The site on this MltR family transcriptional regulator from Bradyrhizobium mixes greasy side chains with polar and charged ones, spread over helices and loops. A binder has to cover the oily surface without stranding polar groups that water would otherwise satisfy.

Target sequence: MIWSILSPEDGDEREELDRALHDIDASPDRAAAIVAAAFIERHLELALKARLVQDDTYLKDMFRSSGPLGSFSSKIRMAYLLGICSKETTRDLETIKNIRNAFAHDVLIAGFDNQRINDLTENLENATVNLVIRIVGHDDVPPQMAFPKEASTSRERFIRASQILMFQFVTNKKRHRKPRESLF

The starting design, a 63-residue minibinder with two helices: MKKETKKAAYQVIDVPMQIAIGLARFKRSGTTDPEEIKDFLDWLQEALEEFEEKTEKFLKLIS

Predicted starting complex, target first:
Amino acid sequence: MIWSILSPEDGDEREELDRALHDIDASPDRAAAIVAAAFIERHLELALKARLVQDDTYLKDMFRSSGPLGSFSSKIRMAYLLGICSKETTRDLETIKNIRNAFAHDVLIAGFDNQRINDLTENLENATVNLVIRIVGHDDVPPQMAFPKEASTSRERFIRASQILMFQFVTNKKRHRKPRESLF
Amino acid sequence: MKKETKKAAYQVIDVPMQIAIGLARFKRSGTTDPEEIKDFLDWLQEALEEFEEKTEKFLKLIS
């Protein structure tokens, strides 16, 4: 359904990002938290795999849900150790994980107005980005992210930080470093 | 629309967003270390050069 990261027709990861960015912005609070976290975890996994030897069997064993790198937390830690994510990014990823877990474990949390969720979103460092730069007047220019005002609600902080992280994972994916050659 | 042209358009519009993200990170750091300030300014200069390069490529494709 919305699990496809790649466009079915074009195979263009960038256009799939645009669809995902729009979908979480249009989603109710709980769905937005769960879907955004799933998208981010999937792309975190892809970024990790890109740094490893491309052995399908070993990768499958390492990343399956019961494997050493199967959890969101273990992927975050490894991404930091490999230099994929800064410490600042790691803090935001952990916060997003905690927000997703809160929504998943407590059916009584109605939305981002919940005090615990609000307090978590106040820790999102990427929510501080403000930008409106647009290229206008040309049909070939695709939709553009815009953050014209400071994020003032819990939902706004979460959506903005999530969209920025999604953007960073997709647009920096081509900066993959090849796996190191064997020492022996 | 040509796939190559749309890809070039994304490369143009994505650079300002990267700059905005980097600027916000620099501001949050609160750094007064001259070496860190120089590193950010060098990075910003490189980003602006990339923006110019990507813009030129895009404009050639739509000309």

Every structure and outcome here comes from computational prediction, and none has been measured.

## Round 1

Due to M1K, M17F and F58W, the predicted interaction is undermined. The binder's M1 and F58 rest on the target's D140 and V141, respectively, but neither replacement finds a lasting partner. F17 keeps the target's L131, M145 and F167, trading F147 for I133. The binder also shifts, and the cost cannot be pinned on one mutation.

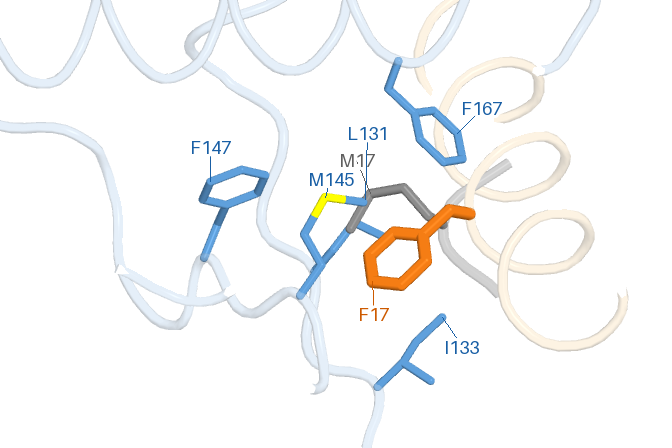
M17F beside the target's L131, I133, M145, F147 and F167, with the old side chain gray, the new one orange and target residues blue. Here and below, any dashes link polar atoms that lie close in one sampled model; the discussion ignores those that don't recur across predictions.

## Round 2

The W43L variant is predicted to be a stronger binder than the starting design, and becomes the best design so far. W43, in the second helix, has no stable target contact, and leucine only grazes the target's R175. The benefit is probably indirect: the binder repositions, and its M1 gains the target's H138 and V141.

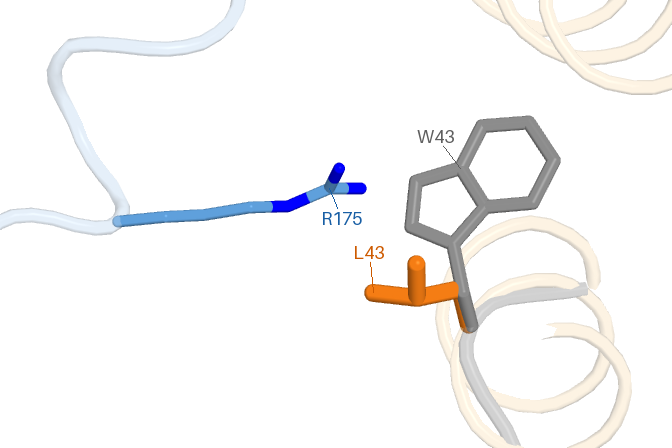
W43L near the target's R175, with the old binder laid onto the new pose.

## Round 3

One would expect the Q18N and G22D variant to bind more tightly than the best design so far, so both mutations are kept. In the first helix, the shorter N18 retains the target's F167 and T171 and adds a hydrogen bond to Q168. Where glycine offered nothing, D22 hydrogen-bonds to Q168 and forms a salt bridge with R175. Either mutation, or both, could account for the gain.

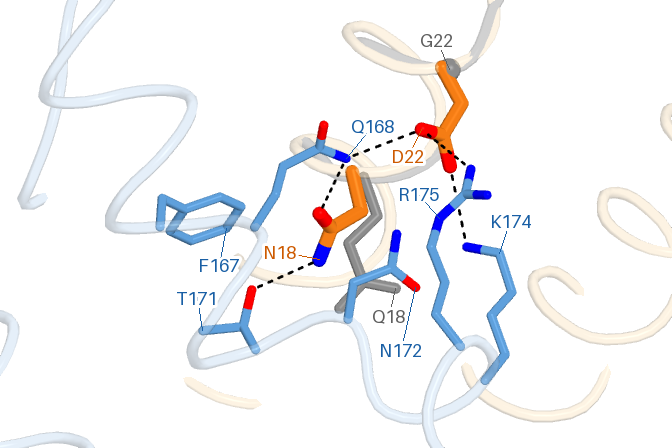
Q18N and G22D facing the target's F167, Q168, T171 and R175.

## Round 4

Due to T5I and P16A, the modelled interaction weakens, and the pair is dropped. Binder position 5 has no consistent contact either way, and A16 sits against the target's I133 as proline does. These unchanged contacts explain little, though elsewhere the binder's Y10 loses the target's V141 and P142.

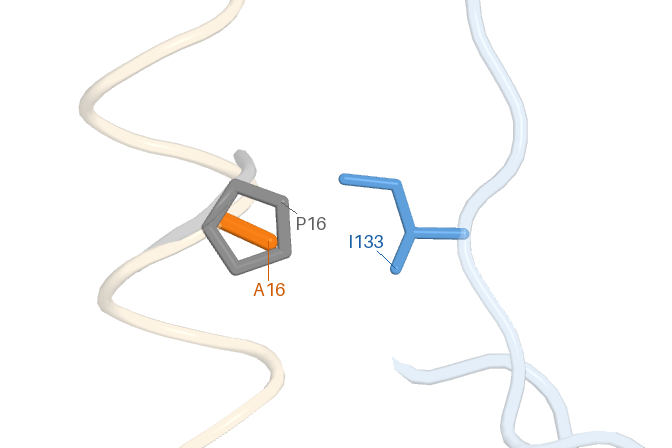
P16A next to the target's I133.

## Round 5

The D14N and L43I variant is a weaker predicted binder than the best design so far, and is set aside. The binder's D14 forms a salt bridge with the target's R14, whereas neutral asparagine offers only a hydrogen bond. Losing that charge is a plausible cause, but position 43 also changes partners, from the target's K174 to R177.

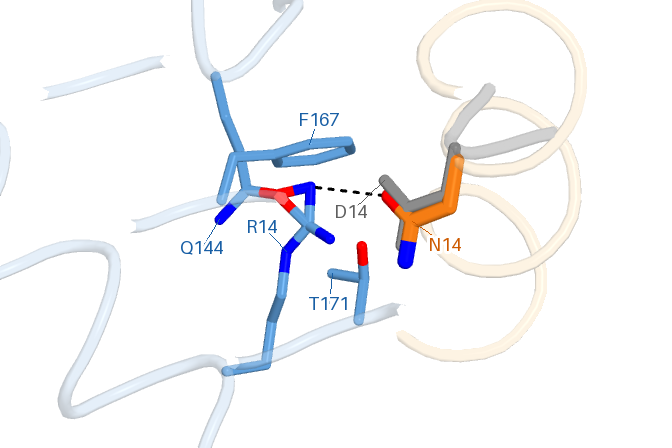
D14N with the target's R14 and F167.

## Round 6

One would expect the M17R, N18Q and A20G variant to bind far more weakly, so it is discarded. Arginine gives up methionine's packing against the target's L131 and M145 and puts a positive charge near the target's R14, a likely penalty. Q18 loses the hydrogen bond to the target's Q168. G20 brushes L131 as alanine does, though glycine tends to destabilize helices.

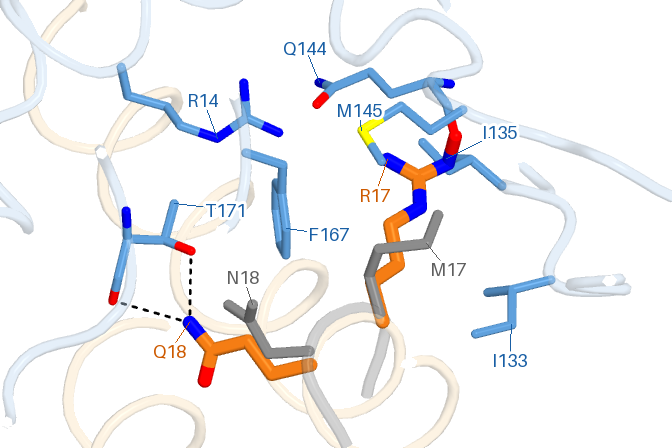
M17R and N18Q among the target's R14, I133, M145, F167 and T171.

## Round 7

Due to P16A, A24S and K27E, the predicted interaction is reinforced, and all three join the best design so far. Their own contacts do not show why: A16 still meets the target's I133, S24 still skims V129, and position 27 remains unpartnered. The binder's A20 does settle against the target's L131. Because P16A also appears in round 4's setback, its own contribution is unclear.

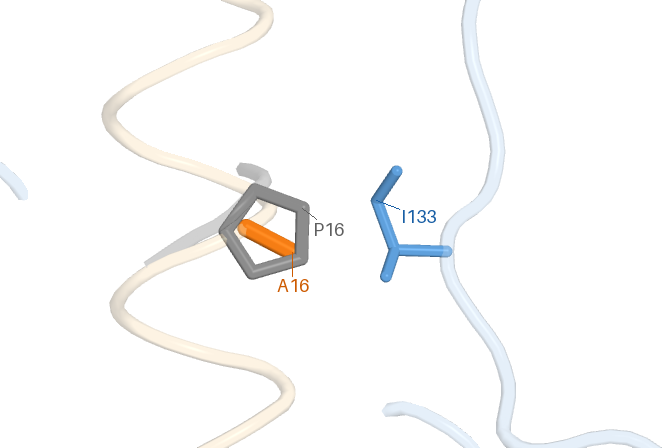
P16A against the target's I133.

## Round 8

The Y10I and M17W variant is about equal to the best design so far in predicted binding, and is not adopted. Y10 lies along the target's V141, P142 and Q144 and hydrogen-bonds to the P142 backbone, while isoleucine makes only glancing contacts. W17 keeps methionine's hydrophobic partners and adds the target's F147, suggesting room for a large ring.

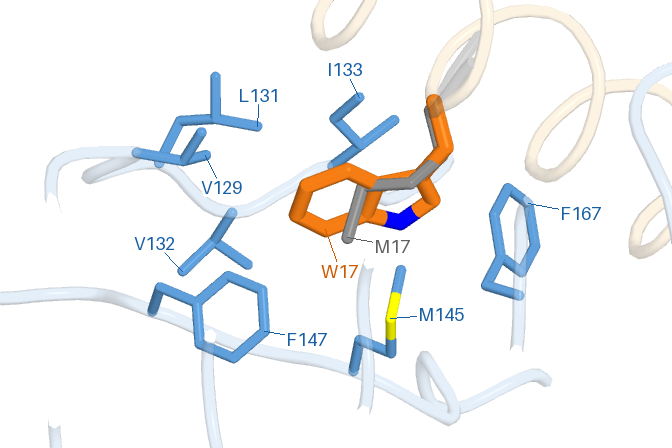
M17W amid the target's L131, I133, M145, F147 and F167.

## Round 9

One would expect the K6N and N18K variant to bind more weakly, and it is left behind. Binder position 6 stays at the fringe of the target's D140 and V141. K18, however, forfeits the hydrogen bonds to the target's Q168 and T171 and brings its positive charge close to R175. That mismatch may explain the loss and the accompanying shift in pose.

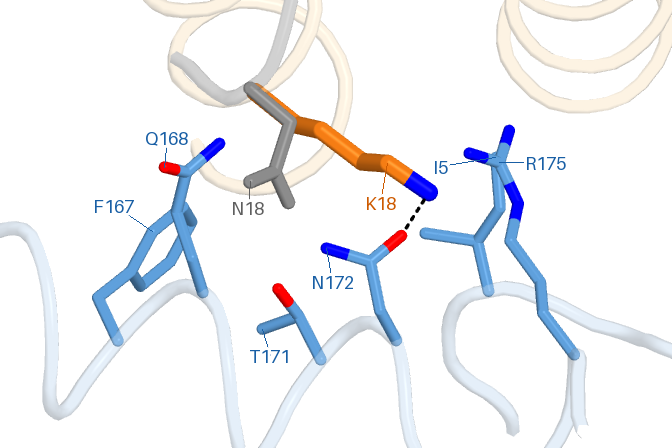
N18K near the target's F167, Q168, T171 and R175.

## Round 10

With I13V, M17T and E50R, the modelled interaction is essentially undisturbed, and none is kept. V13 retains the target's I133 and I135, but T17 reaches only F167. R50 approaches the target's like-charged R175, while the binder's E46 gains a salt bridge to it. Unless that bridge compensates, position 17 can apparently give up much of its packing.

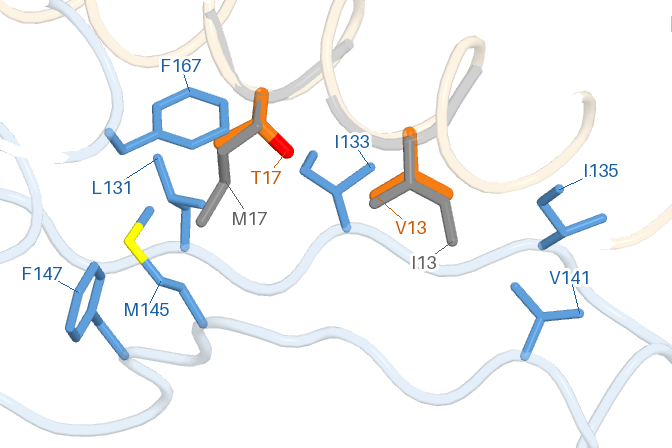
M17T and I13V with the target's L131, I133, I135, M145 and F167.

## Round 11

The I13L variant is predicted to bind much like the best design so far, which therefore stands. Leucine covers the target's I133 and I135 as isoleucine does, and also touches R134. This patch seems indifferent to the exact branching of the side chain.

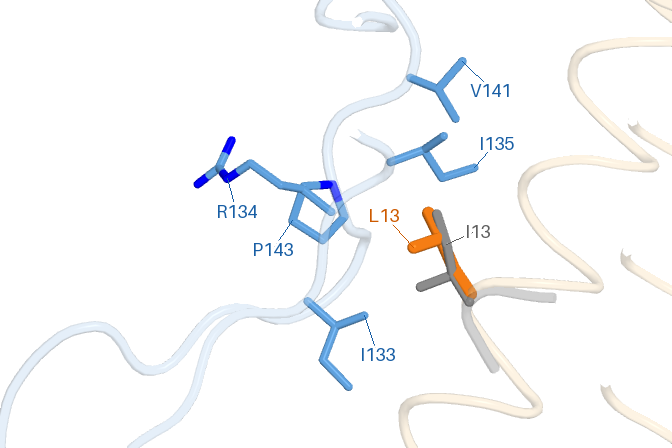
I13L beside the target's I133, R134 and I135.

## Round 12

One would expect the R28D and E50R variant to bind more weakly, so it goes no further. The binder's R28 forms a salt bridge with the target's E88 and a hydrogen bond with T128, and aspartate keeps only the latter. The pose shifts, and the binder's R25 loses its own bridge to E88. R50 again nears the target's R175, but round 10 tolerates that, making R28D the likelier cause.

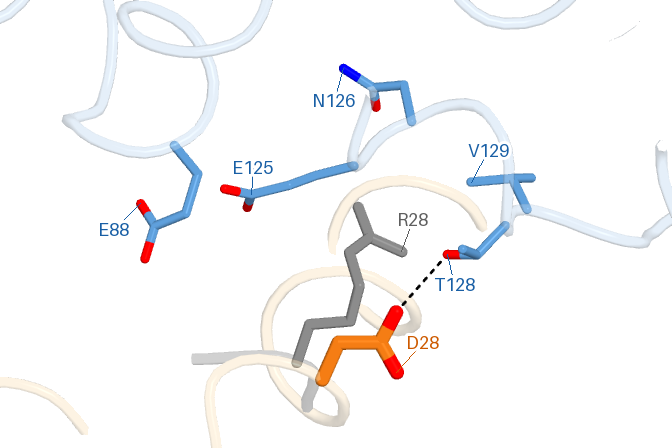
R28D near the target's E88 and T128.

## Round 13

With L43E and F58Y, the predicted interaction is about the same, and neither is retained. Binder position 43 remains peripheral, grazing the target's K174 instead of R175. Y58 keeps the target's I135 and exchanges packing on H138 for a hydrogen bond, apparently an even trade.

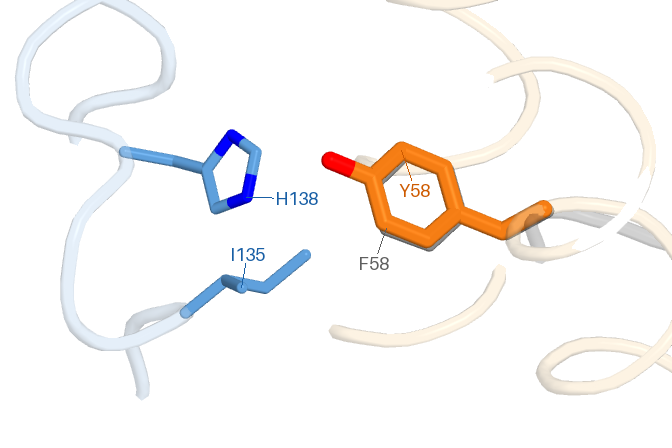
F58Y with the target's I135 and H138.

## Round 14

The R28E variant is predicted to be a far weaker binder than the best design so far, and is rejected. Glutamate cannot pair with the target's acidic E88 and hardly reaches T128. The binder's R25 again loses its bridge to E88. Because this mutation comes alone, it is the clearest evidence that the charge at position 28 matters.

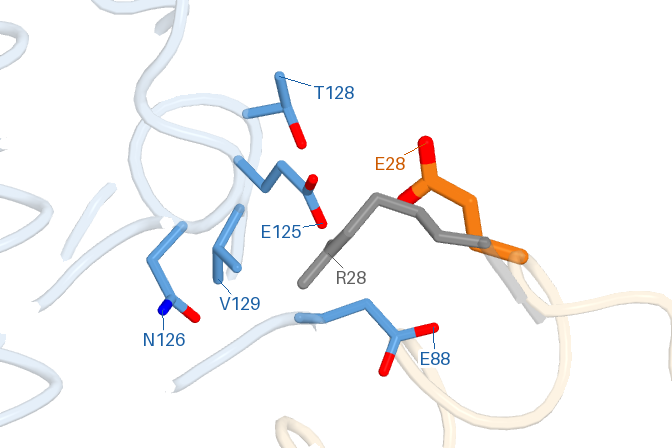
R28E facing the target's E88 and T128.

## Round 15

One would expect the Y10I, E50K and E53M variant to bind about as tightly, so the best design so far is unchanged. I10 again surrenders tyrosine's packing and hydrogen bond along the target's loop around P142, while K50 and M53 find no lasting partner. As in round 8, the tyrosine looks replaceable despite its contacts.

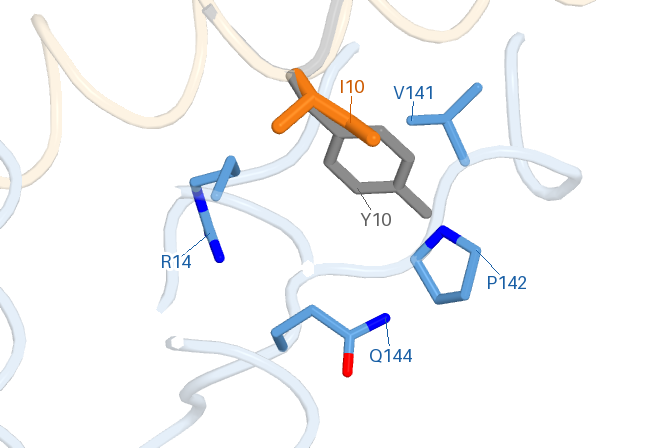
Y10I near the target's R14, V141, P142 and Q144.

## Round 16

Due to N18M, A20Q and R28A, the predicted interaction is severely undermined, and the variant is dropped. M18 lies against the target's F167, T171 and R175 without asparagine's hydrogen bonds, and Q20 stays on L131. A28 loses both E88 and T128, and the binder shifts. The result fits a need for polar pairing at 18 and 28, without separating the causes.

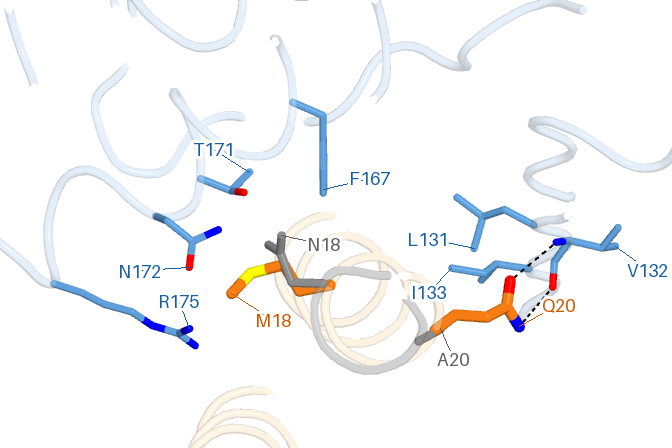
N18M and A20Q among the target's L131, F167, T171 and R175.

## What the predictions favor

The best design overall comes from round 7 and carries P16A, Q18N, G22D, A24S, K27E and W43L. Its interface is modelled with confidence, and its predicted binding is far better than the starting design's.

Final sequence: MKKETKKAAYQVIDVAMNIAIDLSRFERSGTTDPEEIKDFLDLLQEALEEFEEKTEKFLKLIS

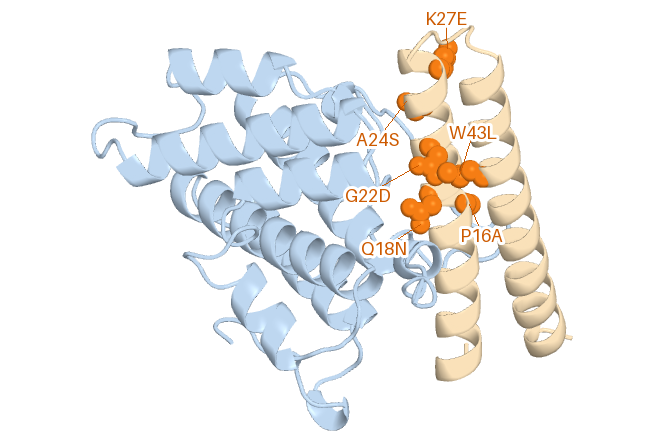
The whole final complex, with the target pale blue, the binder pale orange and side chains that differ from the start as orange spheres.

The predictions favor a first helix with hydrophobic packing flanked by well-matched polar groups. Arginine at binder position 28 has the firmest support, pairing with the target's E88 alongside R25. Evidence from combined mutations points to N18 and D22 for the target's Q168, T171 and R175, and to aspartate at 14 for the target's R14.

The hydrophobic surface around the target's L131, I133, I135 and F167 appears more forgiving. It accepts several aliphatic side chains at binder position 13 and uncharged ones of varied size at 17. In the second helix, phenylalanine or tyrosine suits 58, and leucine is preferred to tryptophan at 43. The changes to avoid are an acidic residue at 28, a positive charge at 17 or 18, and probably any that remove the hydrogen bonds at 18 or the salt bridge at 14.